Editing a nanobody against a DsrE/DsrF-like protein

The target was a DsrE/DsrF-like family protein from Succinivibrionaceae: MILIVISSSPVIDNLYEQGIETALNLADAEIDVSVLIEGEFLNCVEANPQCTGAKKLGQCKLYEVSVYSQSKVDLPFVKAIDTANLQQQASKIVVF

The starting binder was a 112-residue nanobody: EVQLVESGGGLVQAGGSLRLSCVASGITISDDQLAWYRQPPGNERDWVATIDGDRTGYADSVKGRFTVSRDNAKNTLYLQMNSLEPEDTATYYCWDFDYNIWGQGTLVTVSS

Predicted starting complex, target first:
Amino acid sequence: MILIVISSSPVIDNLYEQGIETALNLADAEIDVSVLIEGEFLNCVEANPQCTGAKKLGQCKLYEVSVYSQSKVDLPFVKAIDTANLQQQASKIVVF
Amino acid sequence: EVQLVESGGGLVQAGGSLRLSCVASGITISDDQLAWYRQPPGNERDWVATIDGDRTGYADSVKGRFTVSRDNAKNTLYLQMNSLEPEDTATYYCWDFDYNIWGQGTLVTVSS
């Protein structure tokens, strides 16, 4: 499984968007991919669950891409988990 | 006042079909990301289907059996459920991402 980590601030640049698009393109190619949100991206989602960055993240469900975080957010499609186990399962980790 | 109201639930035999409706009032849902979730008795709320624009996504357990759609003229989200199984028994909720609102749910019971 390839793990795409989204950690950059969605307010400063569009790197989060490139990371999400990468995950969607991999899923569209039938590659096993998951998304983990953390860092400044997670902070922004926690502050405003309906921000544009969170709406882009919601597109993962359209491609059946699982979305994870280390903490619970007010978005029903984000699953809070112990992220250490997830990171250990990844064959590649790409951070955005 | 903004609200979502689900309807169309009921008792159905395995192999049967139901169509759920989610009518929105106080908002226009035509550009919103919308979803169906379900809560089986005694369990957590599980994702069923999402629609955003013309794109749709489905949980593996319902793929090929359920179809989500939207009628913008009626401001209504639909879930067509075919080939129903007892494990589809749940309260079904619609959710609007853009407003972060849930309906109150409609109960679907599938008997064997």
């Amino acid at each position: 499984m390839i793990l795409i980590v989204i950690s950059s601030s969605p307010v400063i640049d569009n790197l989060y968007e490139q990371g999400i698009e990468t995950a969607l393109n991999l899923a569209d190619a039938e590659i096993d991919v998951s998304v983990l949100i953390e860092g400044e991206f997670l902070n922004c989602v926690e502050a405003n669950p309906q921000c544009t960055g969170a709406k882009k993240l919601g597109q993962c469900k359209l491609y059946e891409v699982s979305v994870y975080s280390q903490s619970k957010v007010d978005l029903p499609f984000v699953k809070a988990i112990d992220t250490a186990n997830l990171q250990q399962q990844a064959s590649k980790i790409v951070v955005f | 006042e903004v609200q979502l109201v689900e309807s169309g639930g009921g008792l159905v035999q395995a192999g049967g079909s139901l169509r759920l409706s989610c009518v929105a009032s106080g908002i226009t849902i035509s550009d919103d990301q919308l979803a169906w979730y379900r809560q089986p008795p005694g369990n957590e709320r599980d994702w069923v289907a999402t629609i955003d624009g013309d794109r749709t996504g489905y949980a593996d357990s319902v793929k090929g059996r359920f179809t989500v759609s939207r009628d913008n003229a009626k401001n209504t989200l639909y879930l067509q459920m075919n080939s129903l199984e007892p494990e589809d028994t749940a309260t079904y909720y619609c959710w609007d991402f853009d407003y972060n609102i849930w309906g109150q749910g409609t109960l679907v019971t599938v008997s064997s």

The site combined helical target residues, including K55, G58, K61 and L62, with loop residues such as Q50, E64 and D74 to F77. The binder's CDR1 and CDR2 loops faced the helical part, CDR3 reached across to the target's L75, P76 and F77, and framework residues touched both regions. Numbering is sequential along each chain, not by an antibody scheme.

All structures and outcomes here came from computational predictions, and none was measured. Each design made one edit to the parent sequence, meaning the best one so far.

Design 1. Scoring G57S suggested much poorer binding to the target. In the parent sequence, this CDR2 glycine only grazed the target's K61 and L62, and with serine the binder could not be placed reliably. The position may need glycine's small size or its freedom of backbone shape.

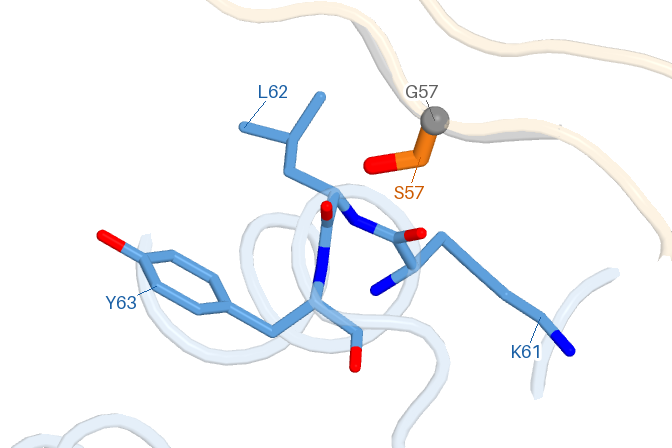
G57S laid onto the parent's pose near target K61, L62 and Y63, with the old residue gray, the new one orange and the target's residues blue. In every panel, a dashed line is a polar contact in that particular model; only those that persist from model to model count as bonds in the text.

Design 2. Predicted affinity for the Q33A variant went down sharply. Q33, in CDR1, had rested against the target's G58, and the alanine design had no dependable binding mode. A glycine leaves a hollow on a helix surface, which alanine may have been too short to fill.

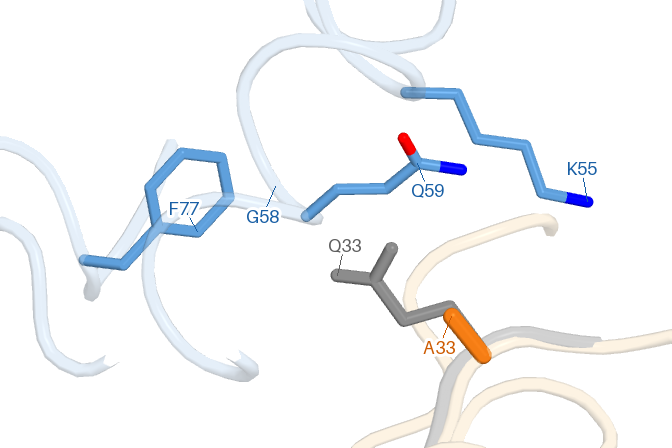
Q33A laid onto the parent's pose, with target K55, G58, Q59 and F77.

Design 3. The N100H variant was predicted to be a far weaker binder than the parent sequence. N100, in CDR3, had touched the target's Q50 and hydrogen-bonded to its D74. Histidine's bulkier ring may have fitted poorly in this parent, but the modelled complex was too uncertain to tell.

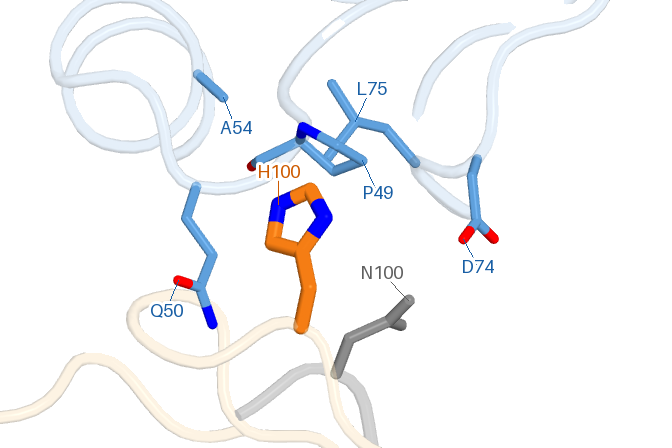
N100H beside target Q50, D74 and L75.

Design 4. T50E left the binder's computed hold on the target much looser. The CDR2 threonine had leaned on the target's L62, and no clear docking emerged with glutamate. Burying a longer, charged side chain beside a leucine was plausibly costly.

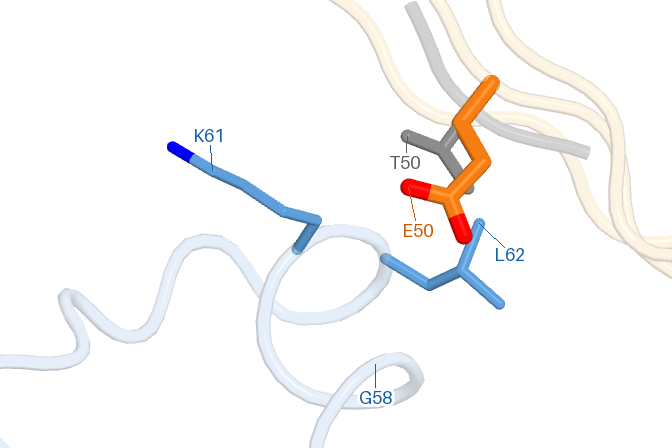
T50E with target G58, K61 and L62.

Design 5. Consider G57K. Relative to the parent sequence, predicted affinity was greatly lowered. Where the CDR2 glycine had skimmed the target's K61 and L62, lysine left the binder's position unresolved. Repulsion from K61 was unlikely to be the whole cause, since neutral serine had also fared badly.

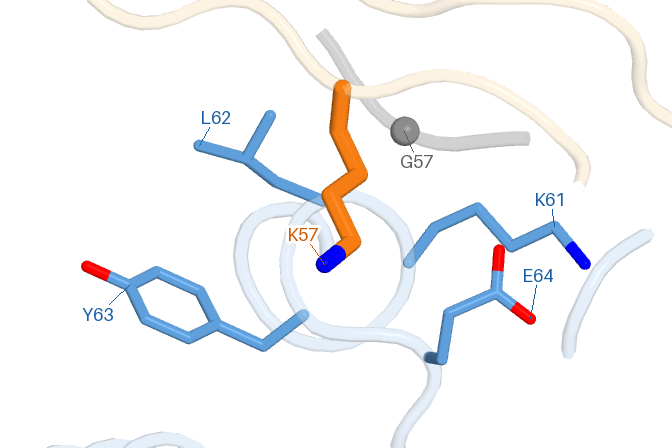
G57K near target K61, L62, Y63 and E64.

Design 6. Scoring G57L suggested far poorer binding. A leucine could in principle have built on glycine's faint contact with the target's L62, but no credible complex formed. Polar, charged and hydrophobic replacements had now fared alike, pointing to a need for glycine itself.

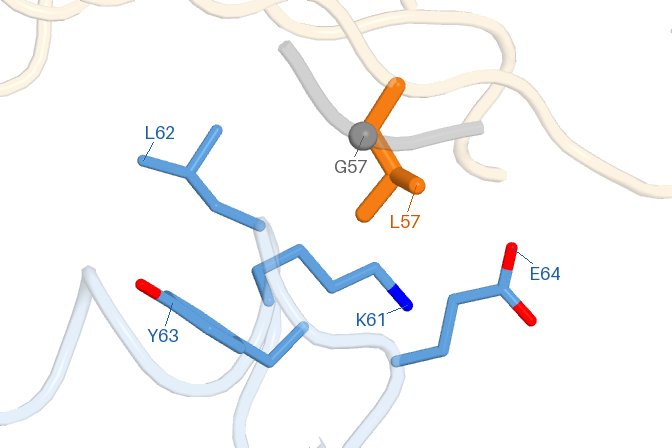
G57L alongside target residues K61 to E64.

Design 7. Predicted affinity for the D52R variant fell steeply. D52, in CDR2, had lain against the target's L62, and the arginine design had no reliable placement. A long, positive side chain may have been a poor match for a leucine with target lysines nearby.

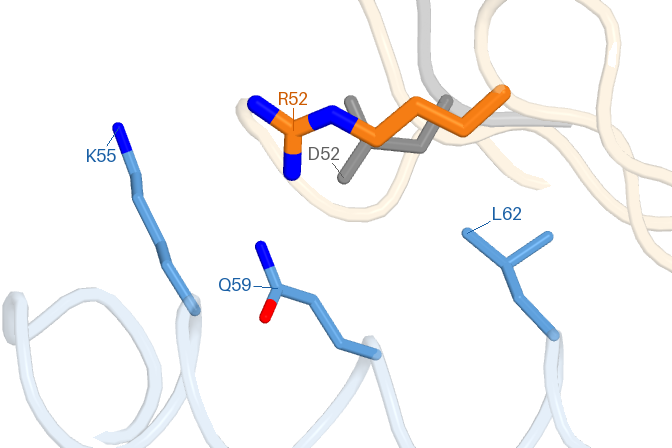
D52R with target K55, Q59 and L62.

Design 8. The D31K variant was about level with the parent sequence in predicted binding, and was not kept. Both side chains at this CDR1 position merely brushed the target's K55, which may be why reversing the charge mattered so little. The binder's Y37 lost its hydrogen bond to the backbone of target F77 without evident cost.

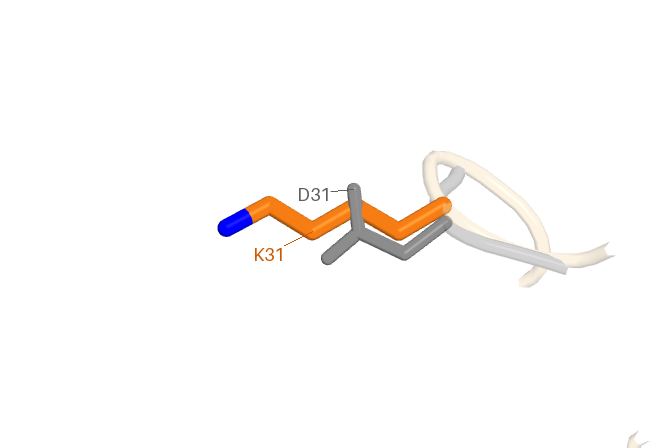
D31K, with no target residue close enough to draw.

Design 9. Y58K left the binder's modelled hold on the target tighter, and this design became the parent sequence. In CDR2, lysine made only glancing contact with the target's E64, as tyrosine had. Elsewhere, binder D98 gained packing against target K55, while binder Y37 lost its hydrogen bond to target F77. These small shifts did not clearly explain the gain.

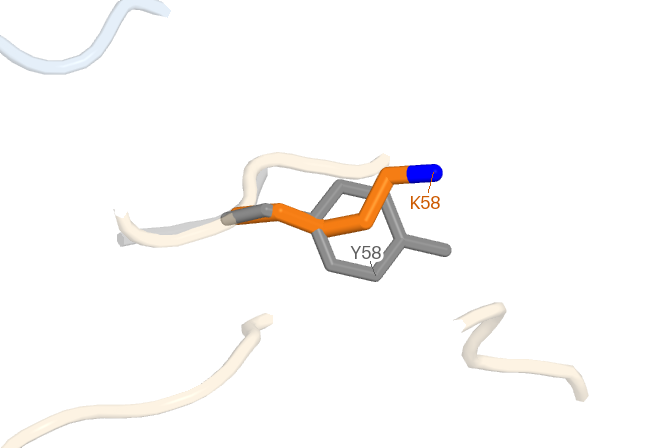
Y58K, with no target residue within drawing range.

Design 10. Consider K58F. Relative to the new parent sequence, expected affinity was essentially neither raised nor lowered, so lysine stayed. Phenylalanine also scarcely reached the target's E64. Because a neutral ring did about as well as lysine, the previous gain probably did not depend on charge attraction.

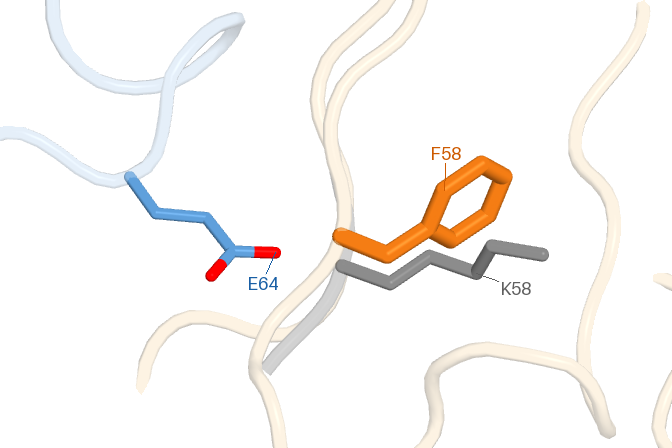
K58F near target E64.

Design 11. Scoring N100F suggested much poorer binding to the target. In this parent, the CDR3 asparagine sat against the target's Q50, whereas phenylalanine gave no trustworthy arrangement of the two proteins. As with histidine, the interface at this stage seemed unable to accommodate a ring here.

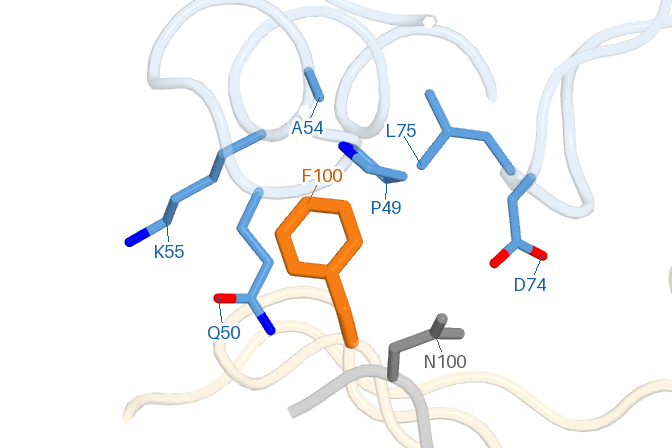
N100F among target P49, Q50, D74 and L75.

Design 12. Predicted affinity for the D52I variant went up sharply, making Y58K/D52I the parent sequence. Isoleucine kept this CDR2 position's contact with the target's L62 and added Q59. Binder W47 gained contact with target E64, and binder T50 shifted from target L62 to K61, while target K55 lost a backbone hydrogen bond with binder D31 and packing from binder D98. A hydrophobic side chain probably suited L62 better than aspartate or arginine, whose charges are costly to shield from water.

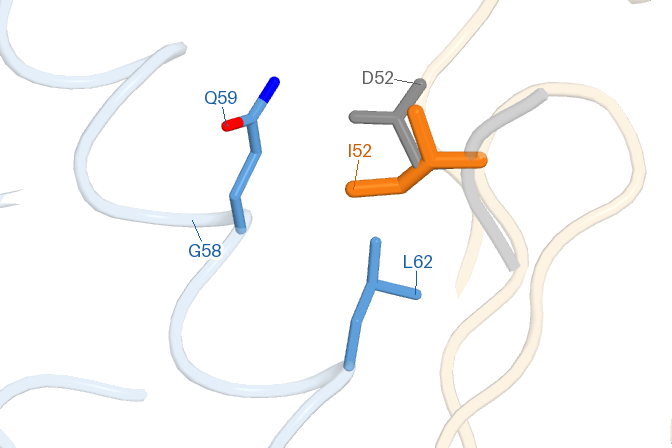
D52I with target G58, Q59 and L62.

Design 13. The Q33V variant was modelled as a much weaker binder than the parent sequence. By now the CDR1 glutamine both covered the target's G58 and hydrogen-bonded to the backbone of its K55. Valine, like alanine, yielded no convincing complex, suggesting that glutamine's reach and polar tip both had a role.

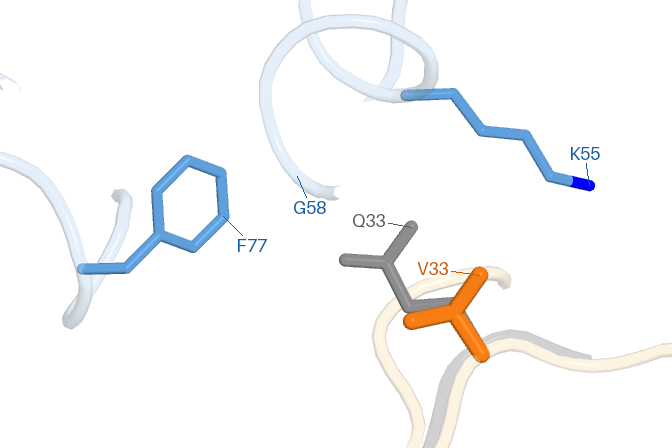
Q33V laid onto the parent's pose, with target K55, G58 and F77.

Design 14. F97Y left the binder's predicted hold far looser. F97, in CDR3, had nestled among the target's Q50, A54, K55 and L75. Tyrosine traded A54 for P49, hydrogen-bonded to the backbones of target P49, C51 and K55, and bonded to Q50 through its own backbone, while binder W95 lost contact with target L75. The added bonds made the drop hard to explain from contacts alone, though fitting the hydroxyl may have disturbed a snug hydrophobic fit.

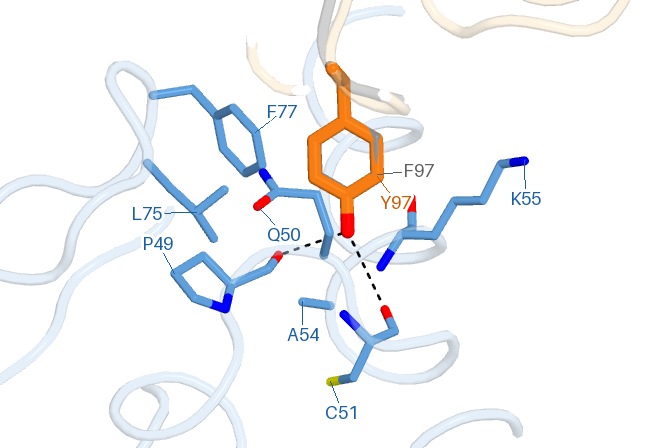
F97Y among target P49, Q50, C51, A54, K55 and L75.

Design 15. Consider K58R. Computed affinity remained near that of the parent sequence, which was retained. Arginine added a light touch on the target's K61 to the marginal one on E64. Like phenylalanine, it appeared to sit too far toward the rim to improve on lysine.

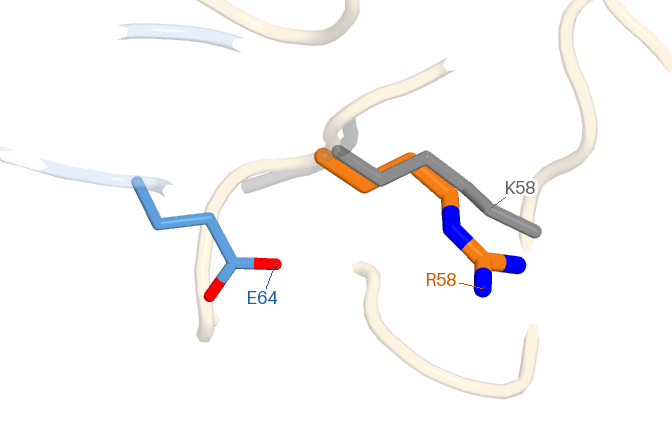
K58R near target E64.

Design 16. Scoring R55Y suggested far poorer binding. R55, in CDR2, had pressed against the target's L62 and Y63 and hydrogen-bonded to the latter. With tyrosine, the binder's placement became uncertain. A rigid ring presumably could not reproduce arginine's flexible stem and hydrogen-bonding tip.

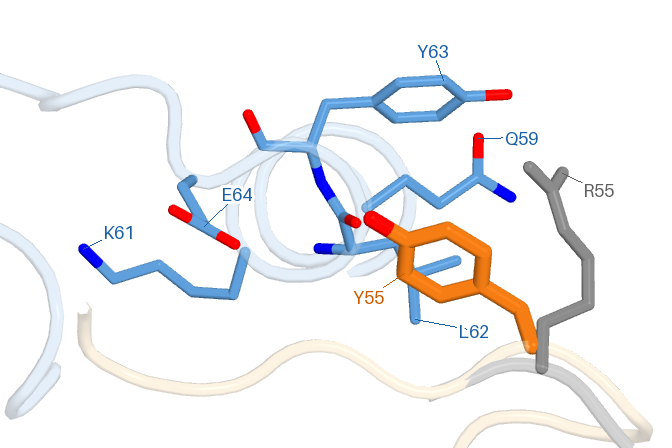
R55Y laid onto the parent's pose, with target Q59, L62 and Y63.

Design 17. Predicted affinity for the N100F variant, this time built on Y58K/D52I, stayed about the same, and the edit was not kept. Asparagine had touched only the target's Q50, while phenylalanine also reached P49, D74 and L75. Binder D98 gained a backbone hydrogen bond to target Q50, and binder W95 lost target L75. The only difference from design 11 was D52I, which may have anchored the binder well enough to tolerate the ring.

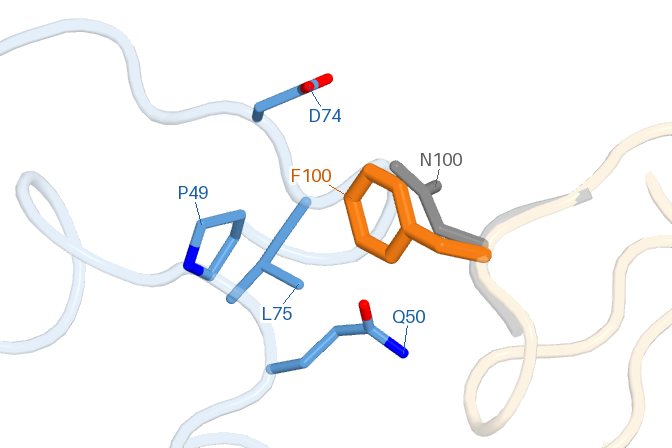
N100F beside target P49, Q50, D74 and L75.

Design 18. The D31E variant was little different from the parent sequence in predicted binding, so the parent stood. Despite its extra length, glutamate was as marginal to the target's K55 as aspartate had been. Together with D31K, this suggested that the side chain at this CDR1 position contributed little.

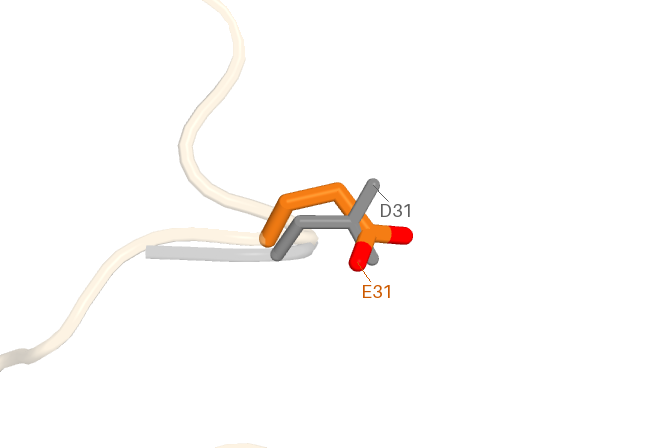
D31E, with no target residue near enough to show.

The best design overall was Y58K/D52I, predicted to bind far better than the start, with moderate confidence in its modelled interface: EVQLVESGGGLVQAGGSLRLSCVASGITISDDQLAWYRQPPGNERDWVATIIGDRTGKADSVKGRFTVSRDNAKNTLYLQMNSLEPEDTATYYCWDFDYNIWGQGTLVTVSS

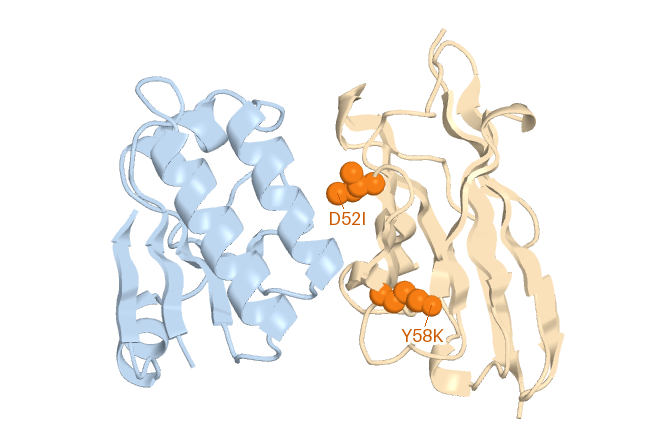
The final complex, with the target pale blue, the binder pale orange and the side chains from Y58K/D52I as orange spheres.

The predictions favored a binder that covered the target's helical patch and the neighbouring loops together. Against target Q59 and L62, they preferred hydrophobic isoleucine at binder position 52 to either charged residue. They also favored keeping binder Q33 over target G58, binder R55 against target L62 and Y63, and binder F97 among target Q50, A54, K55 and L75. The binder's Y37, W95 and W102 covered the target loop around P76, and its K63 and D98 formed salt bridges with target E64 and K55 respectively, though no edit tested these.

At the binder's rim, lysine at 58 was preferred to tyrosine, with phenylalanine and arginine about as good, and position 31 accepted either charge. The predictions argued against replacing G57, shortening Q33, or putting glutamate at 50, arginine at 52 or tyrosine at 55 or 97. A ring at 100 was tolerated only with I52 present, and even then its extra contacts brought no predicted gain.